Researcher: The target is a helix-turn-helix transcriptional regulator from Eubacteriales: MNEFLLKFRKEKKLTQEEFSDLLGITLTYYSKIELGLRNPSYNFLNKFKSAFPNASIDDIFFRQYVHEMCS

The starting antibody Fv, with its heavy (HC) and light (LC) chains each numbered sequentially, is: VH: QVQLQQSGAELVKPGASVKLSCKASGYTSTTLNIQWVKQRPGQGLEWIGEIDDDEGFTNYNQKFKGKATLTVDTSSSTAYMQLSSLTSEDSAVYYCANIMMMILYWGQGTTLTVSS VL: DVVMTQTPLSLPVSLGDQASISCRSSQSLLFSNGNDYLHWYLQKPGQSPKLLIYKASNRFSGVPDRFSGSGSGTDFTLKISRVEAEDLGVYFCSQLSGFQPTFGGGTKLEIK

Structure prediction before any mutation:
């Protein structure tokens, strides 16, 4: 589960289907990323950044790399 | 720990096609996301593109569209890159890599020599 | 494409010297979150590249503290405080902008 992505979507008050439609990707693909069952591709990150230009990509998707540095 | 094992060196004639492979192991996800990078002798690195096996998503550097075709076989955890209409400009070491925001795991490279 | 310009192309040193490598990008790599998506790799002879520094200044796990990265925006520097024989090879900077990586041309660190 990517809890940061889940929180981001919930704060926008969007369902997974609405969120995936906004991103221009399938519900199934989006759902797997939110559940942590796959890593985001560069294609996904490009679409995400286009839809949410002010979002912190590394805070949402790459928090574990920052944590690994601190430990 | 992810390990990427690439196919062996290739020597091919101009105009031919070649298919390079990259087998992943130590991967805990059911999904394979593989990046491909070209390094010509004495030159820098060029990103070719990426593929994942979920919906067959590919994302290509525009420079390599029509030259490179990326595929994946999920049953064998193997990614492939086919290079078509080979010329001497395609002679290089080709790396596969697995990465999210930075390239962390690289295969050992496959040397392709295109010679008449 | 984001063009990465790396200088010098060749850097001959004596063991124990300080080394400094510059990387300049054609556009800012700074995101609104304050991170620069600029990474440094070392490719030793006969090997694939290995990550040294990520997001401009963060050493990857196991990288000695004699390596340091600095800079922001378009200008970045990799420093090696005391060069050791194991540090020889080609250094590359790379960026992730629009999620299509591009690389500097490389700096060959070699013994005088």
């Amino acid at each position: 589960m990517n809890e940061f992505l889940l929180k981001f979507r919930k704060e926008k008050k969007l369902t997974q289907e609405e969120f995936s439609d906004l991103l221009g990707i399938t519900l199934t693909y989006y759902s797997k990323i939110e559940l942590g069952l796959r890593n985001p591709s560069y294609n996904f990150l490009n679409k995400f950044k286009s839809a949410f230009p002010n979002a912190s990509i590394d805070d949402i998707f790459f928090r574990q790399y920052v944590h690994e540095m601190c430990s | 720990q992810v390990q990427l094992q690439q196919s062996g060196a290739e020597l091919v004639k101009p105009g031919a096609s070649v298919k390079l492979s990259c087998k992943a192991s130590g991967y805990t996800s059911t999904t394979l996301n593989i990046q491909w990078v070209k390094q010509r002798p004495g030159q820098g690195l060029e990103w070719i593109g990426e593929i994942d096996d979920d919906e067959g998503f590919t994302n290509y550097n525009q420079k390599f569209k029509g030259k490179a075709t990326l595929t994946v076989d999920t049953s064998s955890s193997t990614a492939y890159m086919q290079l078509s209409s080979l010329t001497s400009e395609d002679s290089a070491v080709y790396y596969c890599a697995n990465i999210m925001m930075m390239i962390l795991y690289w295969g050992q490279g496959t040397t392709l020599t295109v010679s008449s | 494409d984001v063009v990465m310009t790396q200088t010098p192309l060749s850097l001959p040193v004596s063991l124990g010297d300080q080394a400094s490598i510059s990387c300049r990008s054609s556009q800012s790599l700074l995101f609104s979150n304050g991170n620069d998506y600029l990474h440094w790799y070392l490719q030793k002879p006969g090997q694939s590249p290995k990550l040294l520094i990520y997001k401009a200044s963060n050493r990857f796990s196991g990288v000695p503290d004699r390596f340091s990265g600095s800079g922001s925006g378009t200008d970045f520097t990799l420093k090696i405080s005391r060069v050791e024989a194991e540090d020889l090879g080609v250094y590359f900077c790379s960026q992730l902008s629009g999620f299509q990586p591009t690389f500097g041309g490389g700096t060959k660190l070699e013994i005088k």

Modeller: Every structure and outcome here is computationally predicted, not measured.

Researcher: Does HC Glu55→Gly + LC Tyr37→Arg + LC Phe99→Ile weaken or strengthen binding?

Modeller: It weakens predicted binding. An acid and two aromatic rings leave the binding loops, but neither design docks reliably enough to show why that matters.

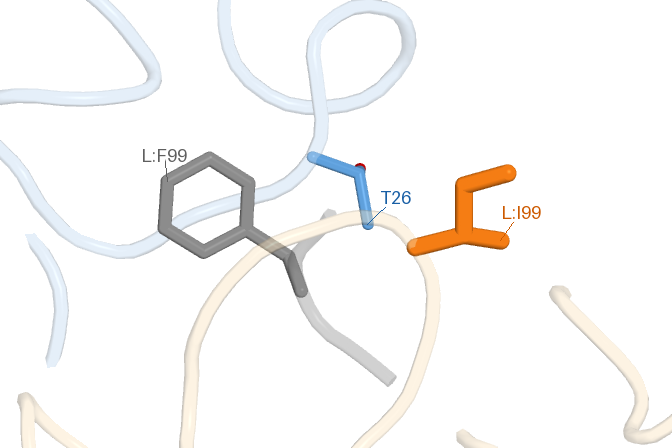
LC Phe99→Ile is overlaid on the new pose near target Thr26, with the old side chain gray, the new orange and the target blue. Dashes in these pictures mark polar contacts in a single prediction; only those that persist from model to model count as bonds in the text.

Researcher: Does HC Thr31→Ala sacrifice binding strength?

Modeller: Yes, predicted strength falls. CDR-H1 loses a hydroxyl, though the binding mode remains too uncertain to identify a partner.

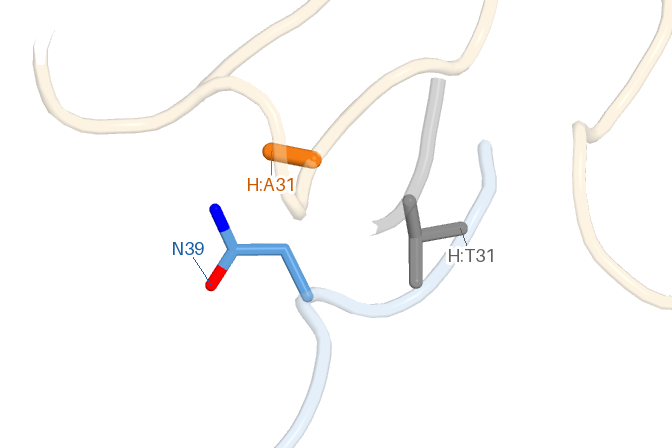
HC Thr31→Ala is overlaid on the new pose near target Asn39.

Researcher: How does binding shift, if at all, with HC Phe57→Asp + HC Ile99→Arg + HC Met101→Arg?

Modeller: It shifts downward in the prediction. Three hydrophobic residues in CDR-H2 and CDR-H3 become charged, with no dependable contacts to interpret.

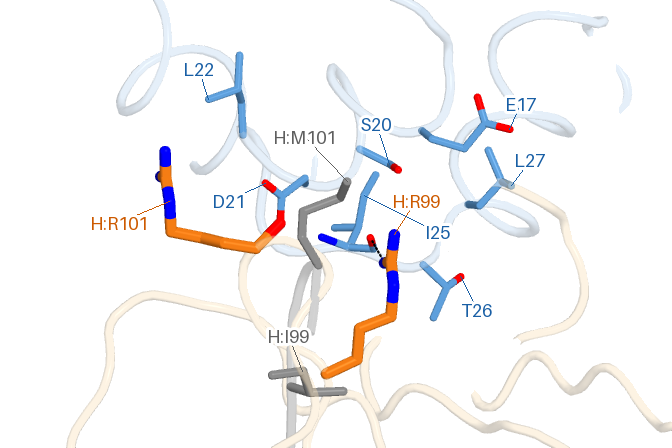
HC Ile99→Arg + HC Met101→Arg is overlaid on the new pose near target Glu17, Asp21 and Leu27.

Researcher: Does LC Lys55→His + LC Gly98→Lys weaken or strengthen binding?

Modeller: It weakens modelled binding. CDR-L2 loses a lysine and CDR-L3 gains one, and placement on the target is still unresolved.

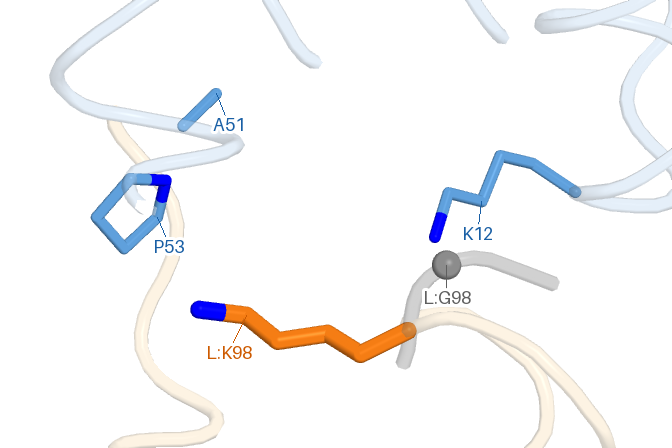
LC Gly98→Lys is overlaid on the new pose near target Lys12, Ala51 and Pro53.

Researcher: Does HC Thr30→Asn + HC Met100→Tyr sacrifice strength?

Modeller: Yes, it costs predicted strength. An amide in CDR-H1 and a ring in CDR-H3 bring no trustworthy fit.

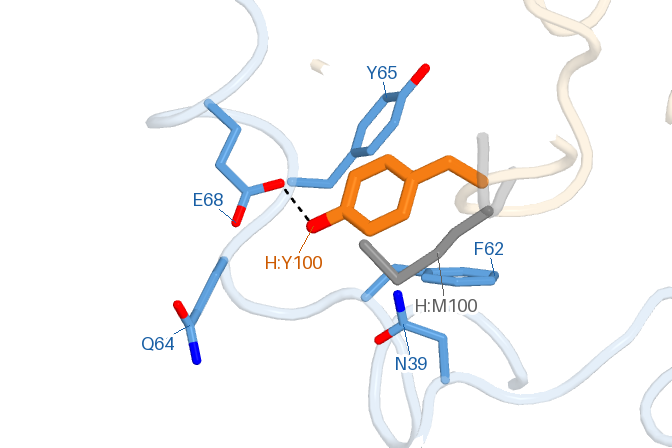
HC Met100→Tyr appears with target Asn39, Phe62, Tyr65 and Glu68.

Researcher: How does binding shift with LC Phe31→His?

Modeller: Predicted binding shifts downward. This CDR-L1 ring becomes smaller and more polar, but uncertain docking leaves the cause open. The starting design remains the current lead.

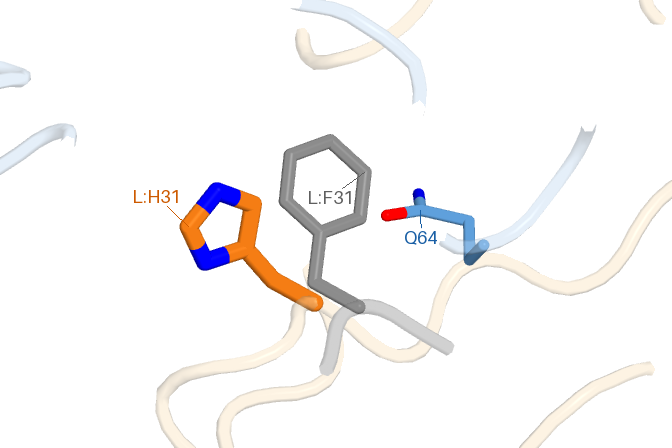
LC Phe31→His is overlaid on the new pose near target Gln64.

Researcher: Does HC Gln35→Ile weaken or strengthen binding?

Modeller: It strengthens predicted binding, and this design becomes the current lead. The antibody now adopts a defined pose, yet the CDR-H1 isoleucine makes no consistent target contact, so its effect may be indirect.

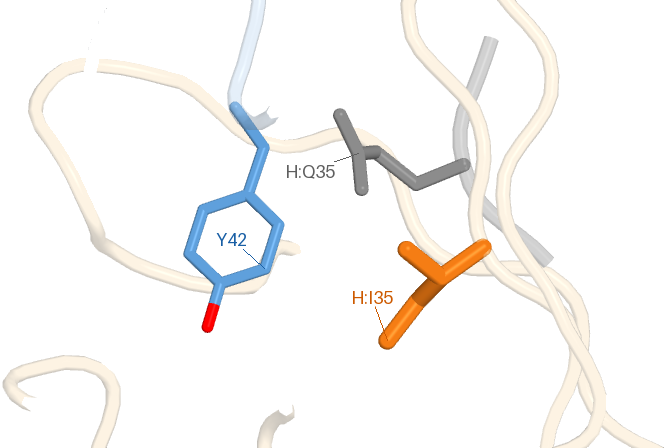
HC Gln35→Ile appears with target Tyr42.

Researcher: Does adding LC Tyr37→Ile + LC Ser61→Asn sacrifice strength?

Modeller: Yes, predicted strength drops sharply. In the current lead, LC Tyr37 in CDR-L1 rests against target Ile57 and Asp58 and hydrogen-bonds to the latter, while LC Ser61 in CDR-L2 shares a backbone hydrogen bond with target Met69. The mutant no longer docks reliably. Losing the tyrosine hydroxyl is a plausible cause, though neither mutation is isolated.

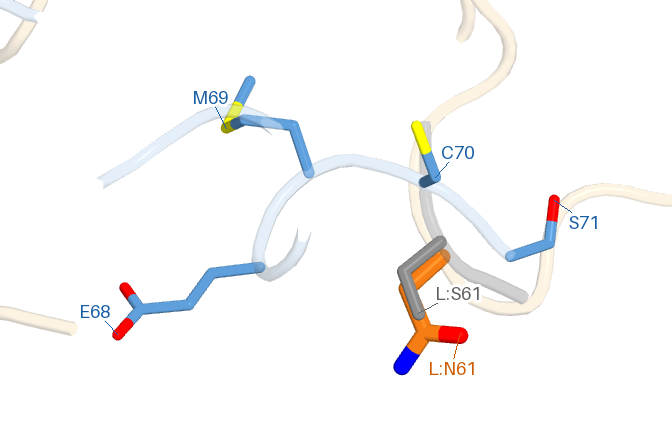
LC Ser61→Asn is overlaid on the earlier pose near target Glu68, Met69, Cys70 and Ser71.

Researcher: How does binding shift with HC Asp52→Glu + HC Met101→Phe?

Modeller: It shifts strongly upward in the prediction, and both mutations join the current lead. In CDR-H3, the methionine lies against target Phe62, Tyr65 and Met69; phenylalanine keeps both aromatic partners and exchanges Met69 for Asn39. In CDR-H2, aspartate hydrogen-bonds to target Tyr29 and forms a salt bridge with Arg38, whereas glutamate rests against Ser41. HC Met102 and LC Tyr37 also lose touch with target Ile57. Ring-to-ring packing may outweigh these losses, but the gain belongs to the pair.

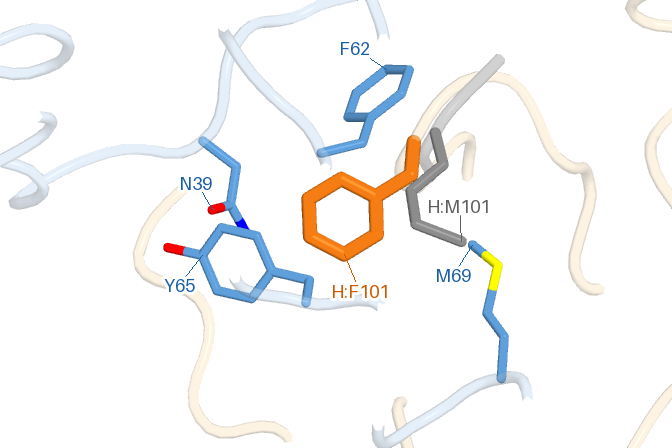
HC Met101→Phe appears with target Asn39, Phe62, Tyr65 and Met69.

Researcher: Does HC Ile35→Gln + LC Phe31→Tyr + LC Asn33→Glu weaken or strengthen binding?

Modeller: It strengthens computed binding, so all three carry forward. LC Phe31 contacts target Lys49 and Ile57; tyrosine instead lies along Ser56, Ile57 and Asp58 and hydrogen-bonds to the backbone of Ala55 and Ile57. Its hydroxyl plausibly suits that exposed backbone. The restored HC Gln35 meets target Tyr42, while LC position 33 has no lasting contact before or after.

The pose also moves. HC Glu50 gains a hydrogen bond to the target Tyr42 backbone, HC Glu52 reaches target Tyr29, and HC Ile99 reaches target Ser41. HC Thr31 and HC Asn33 lose their bonds to the target backbone, and HC Asp54 leaves target Tyr29. No single mutation can take the credit.

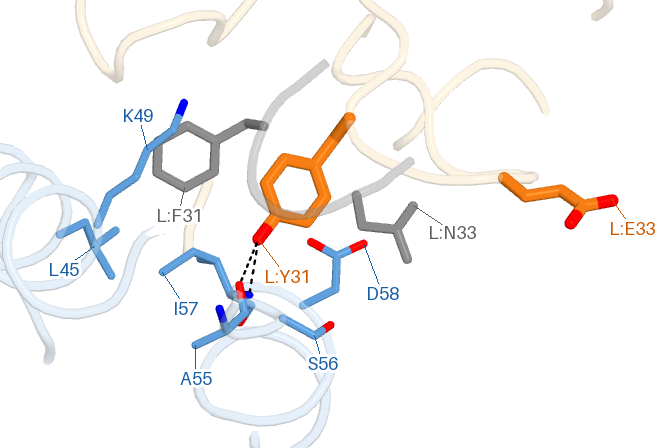
LC Phe31→Tyr + LC Asn33→Glu appears with target Lys49, Ala55, Ser56, Ile57 and Asp58.

Researcher: Does HC Asp54→Lys + HC Leu104→Val sacrifice strength?

Modeller: Yes, a great deal of predicted strength is lost, along with a reliable pose. HC Asp54 in CDR-H2 forms salt bridges with target Lys32 and Arg38, which would probably repel lysine. HC Leu104 in CDR-H3 only grazes target Met69, making the charge reversal the likelier cause.

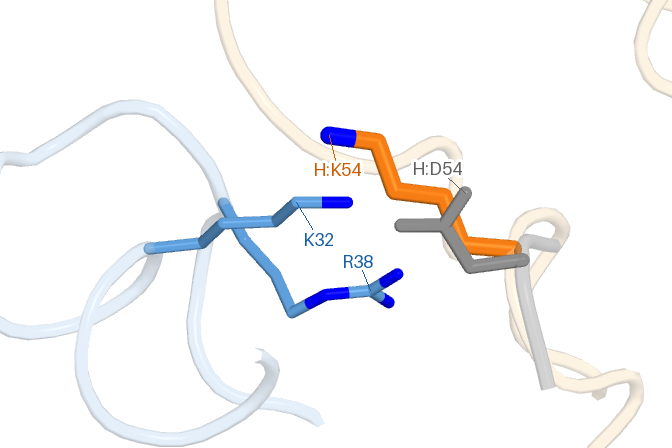
HC Asp54→Lys is overlaid on the earlier pose near target Lys32 and Arg38.

Researcher: How does binding shift with HC Ser29→Asn + HC Glu50→Arg + HC Glu52→Ser?

Modeller: Modelled binding shifts steeply downward, and docking becomes uncertain. In the current lead, HC Glu50 hydrogen-bonds to the backbone of target Tyr42 and Asn43. HC Glu52 hydrogen-bonds to target Tyr29 and Ser41 and pairs with the charge of Arg38. Bulky, positive arginine and short, neutral serine probably cannot replace these carboxylates. HC Ser29 merely brushes target Leu37.

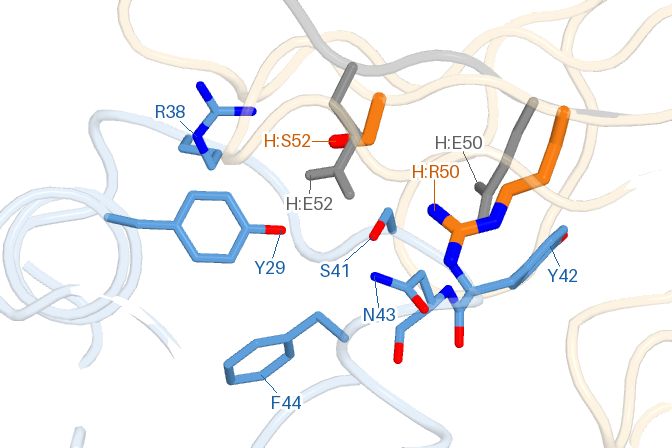
HC Glu50→Arg + HC Glu52→Ser is overlaid on the earlier pose near target Tyr29, Arg38, Ser41, Tyr42 and Asn43.

Researcher: Does LC Tyr31→Trp + LC Tyr54→Asp weaken or strengthen binding?

Modeller: It greatly weakens predicted binding. Tryptophan touches only target Ile57, losing tyrosine's bonds to the backbone. Framework residue LC Tyr54 covers target Phe62 and Met69, whereas aspartate offers a hydrogen bond to Tyr65. LC Ser61 also releases target Met69 and Ser71. New contacts from HC Phe57 to target Tyr29 and LC Asn35 to target Asp58 apparently cannot compensate.

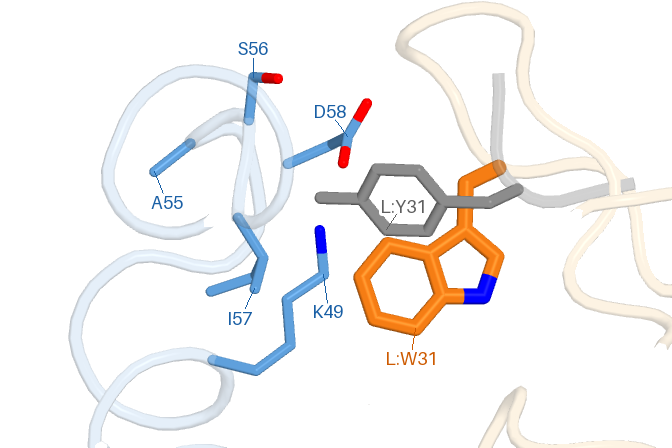
LC Tyr31→Trp appears with target Ala55, Ser56, Ile57 and Asp58.

Researcher: Does HC Thr30→Phe + HC Asn33→Tyr sacrifice strength?

Modeller: Yes, the predicted loss is large. In CDR-H1, phenylalanine gains a contact with target Leu37, and tyrosine meets Ser41 just as asparagine does. HC Trp47 and HC Phe57 pick up target Tyr42 and Tyr29, respectively. However, HC Ile99 loses target Ser41 and Tyr42, and HC Met100 loses target Glu68. The added bulk may displace CDR-H3, though the contacts alone do not explain so large a drop.

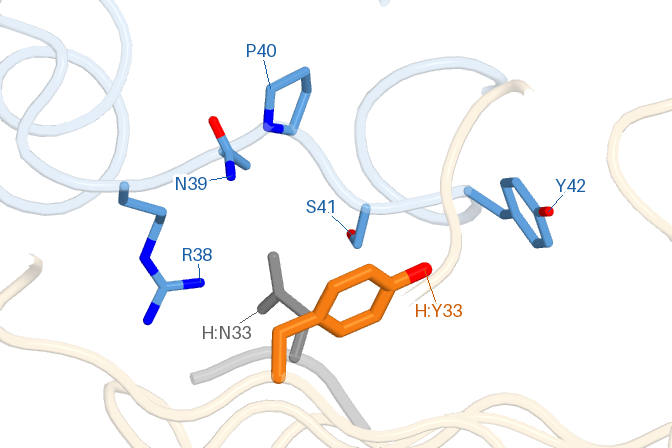
HC Asn33→Tyr appears with target Arg38, Asn39, Ser41 and Tyr42.

Researcher: How does binding shift with HC Glu55→Thr + HC Met102→Ser + LC Lys55→Phe?

Modeller: It shifts far downward in the prediction, leaving no dependable pose. In the current lead, HC Glu55 hydrogen-bonds to target Thr26 and leans on Tyr29, and HC Met102 contacts target Met69. LC Lys55 forms a salt bridge with target Asp58 while lying against Phe62. Shortening the first two and removing the third's charge could each contribute.

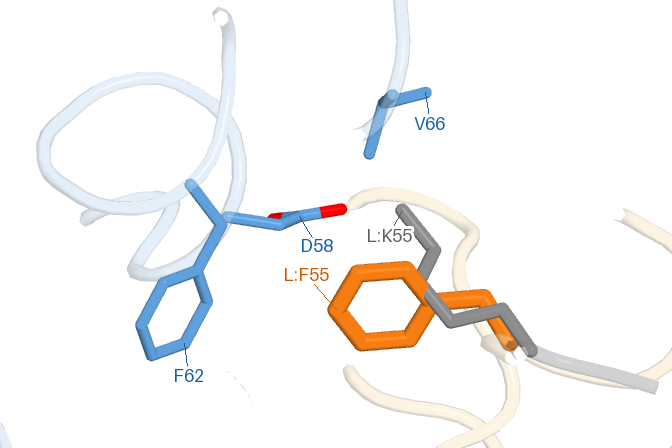
LC Lys55→Phe appears with target Asp58, Phe62 and Val66.

Researcher: Which design is best overall?

Modeller: The one carrying HC Asp52→Glu + HC Met101→Phe + LC Phe31→Tyr + LC Asn33→Glu, with HC Gln35 restored. It has a confidently modelled interface and far better predicted binding than the start: VH: QVQLQQSGAELVKPGASVKLSCKASGYTSTTLNIQWVKQRPGQGLEWIGEIEDDEGFTNYNQKFKGKATLTVDTSSSTAYMQLSSLTSEDSAVYYCANIMFMILYWGQGTTLTVSS VL: DVVMTQTPLSLPVSLGDQASISCRSSQSLLYSEGNDYLHWYLQKPGQSPKLLIYKASNRFSGVPDRFSGSGSGTDFTLKISRVEAEDLGVYFCSQLSGFQPTFGGGTKLEIK

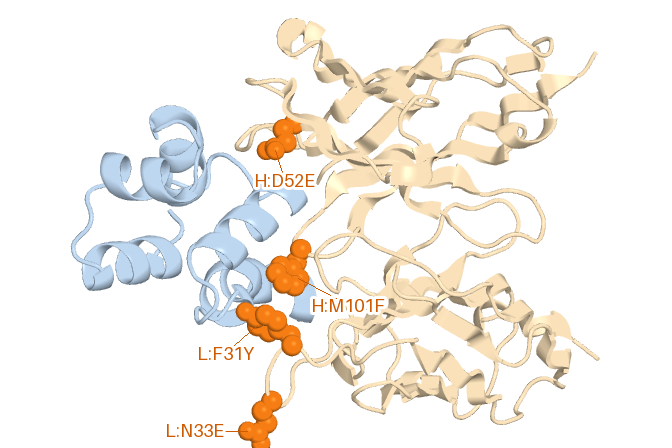
The final complex shows the target in pale blue, the binder in pale orange and the changed side chains as orange spheres.

Researcher: What does this target want from a binder?

Modeller: The predictions favor an acidic CDR-H2. HC Glu52, HC Asp53 and HC Asp54 face the positive patch of target Arg38 and Lys32, flanked by hydrogen bonds from HC Glu50 and HC Glu55. They favor aromatic and hydrophobic side chains over target Phe62, Tyr65 and Met69, supplied by HC Met100, HC Phe101, HC Met102 and LC Tyr54. Target Tyr42 is cradled by residues including HC Gln35, HC Ile99 and LC Phe99. Around target Ala55 to Asp58, the preference is for hydrogen-bonding rings at LC Tyr31 and LC Tyr37 and a positive charge at LC Lys55.

Judging from combined mutations, the predictions argue against removing or reversing the CDR-H2 charges, replacing those LC tyrosines or that lysine, and crowding CDR-H1 with large rings.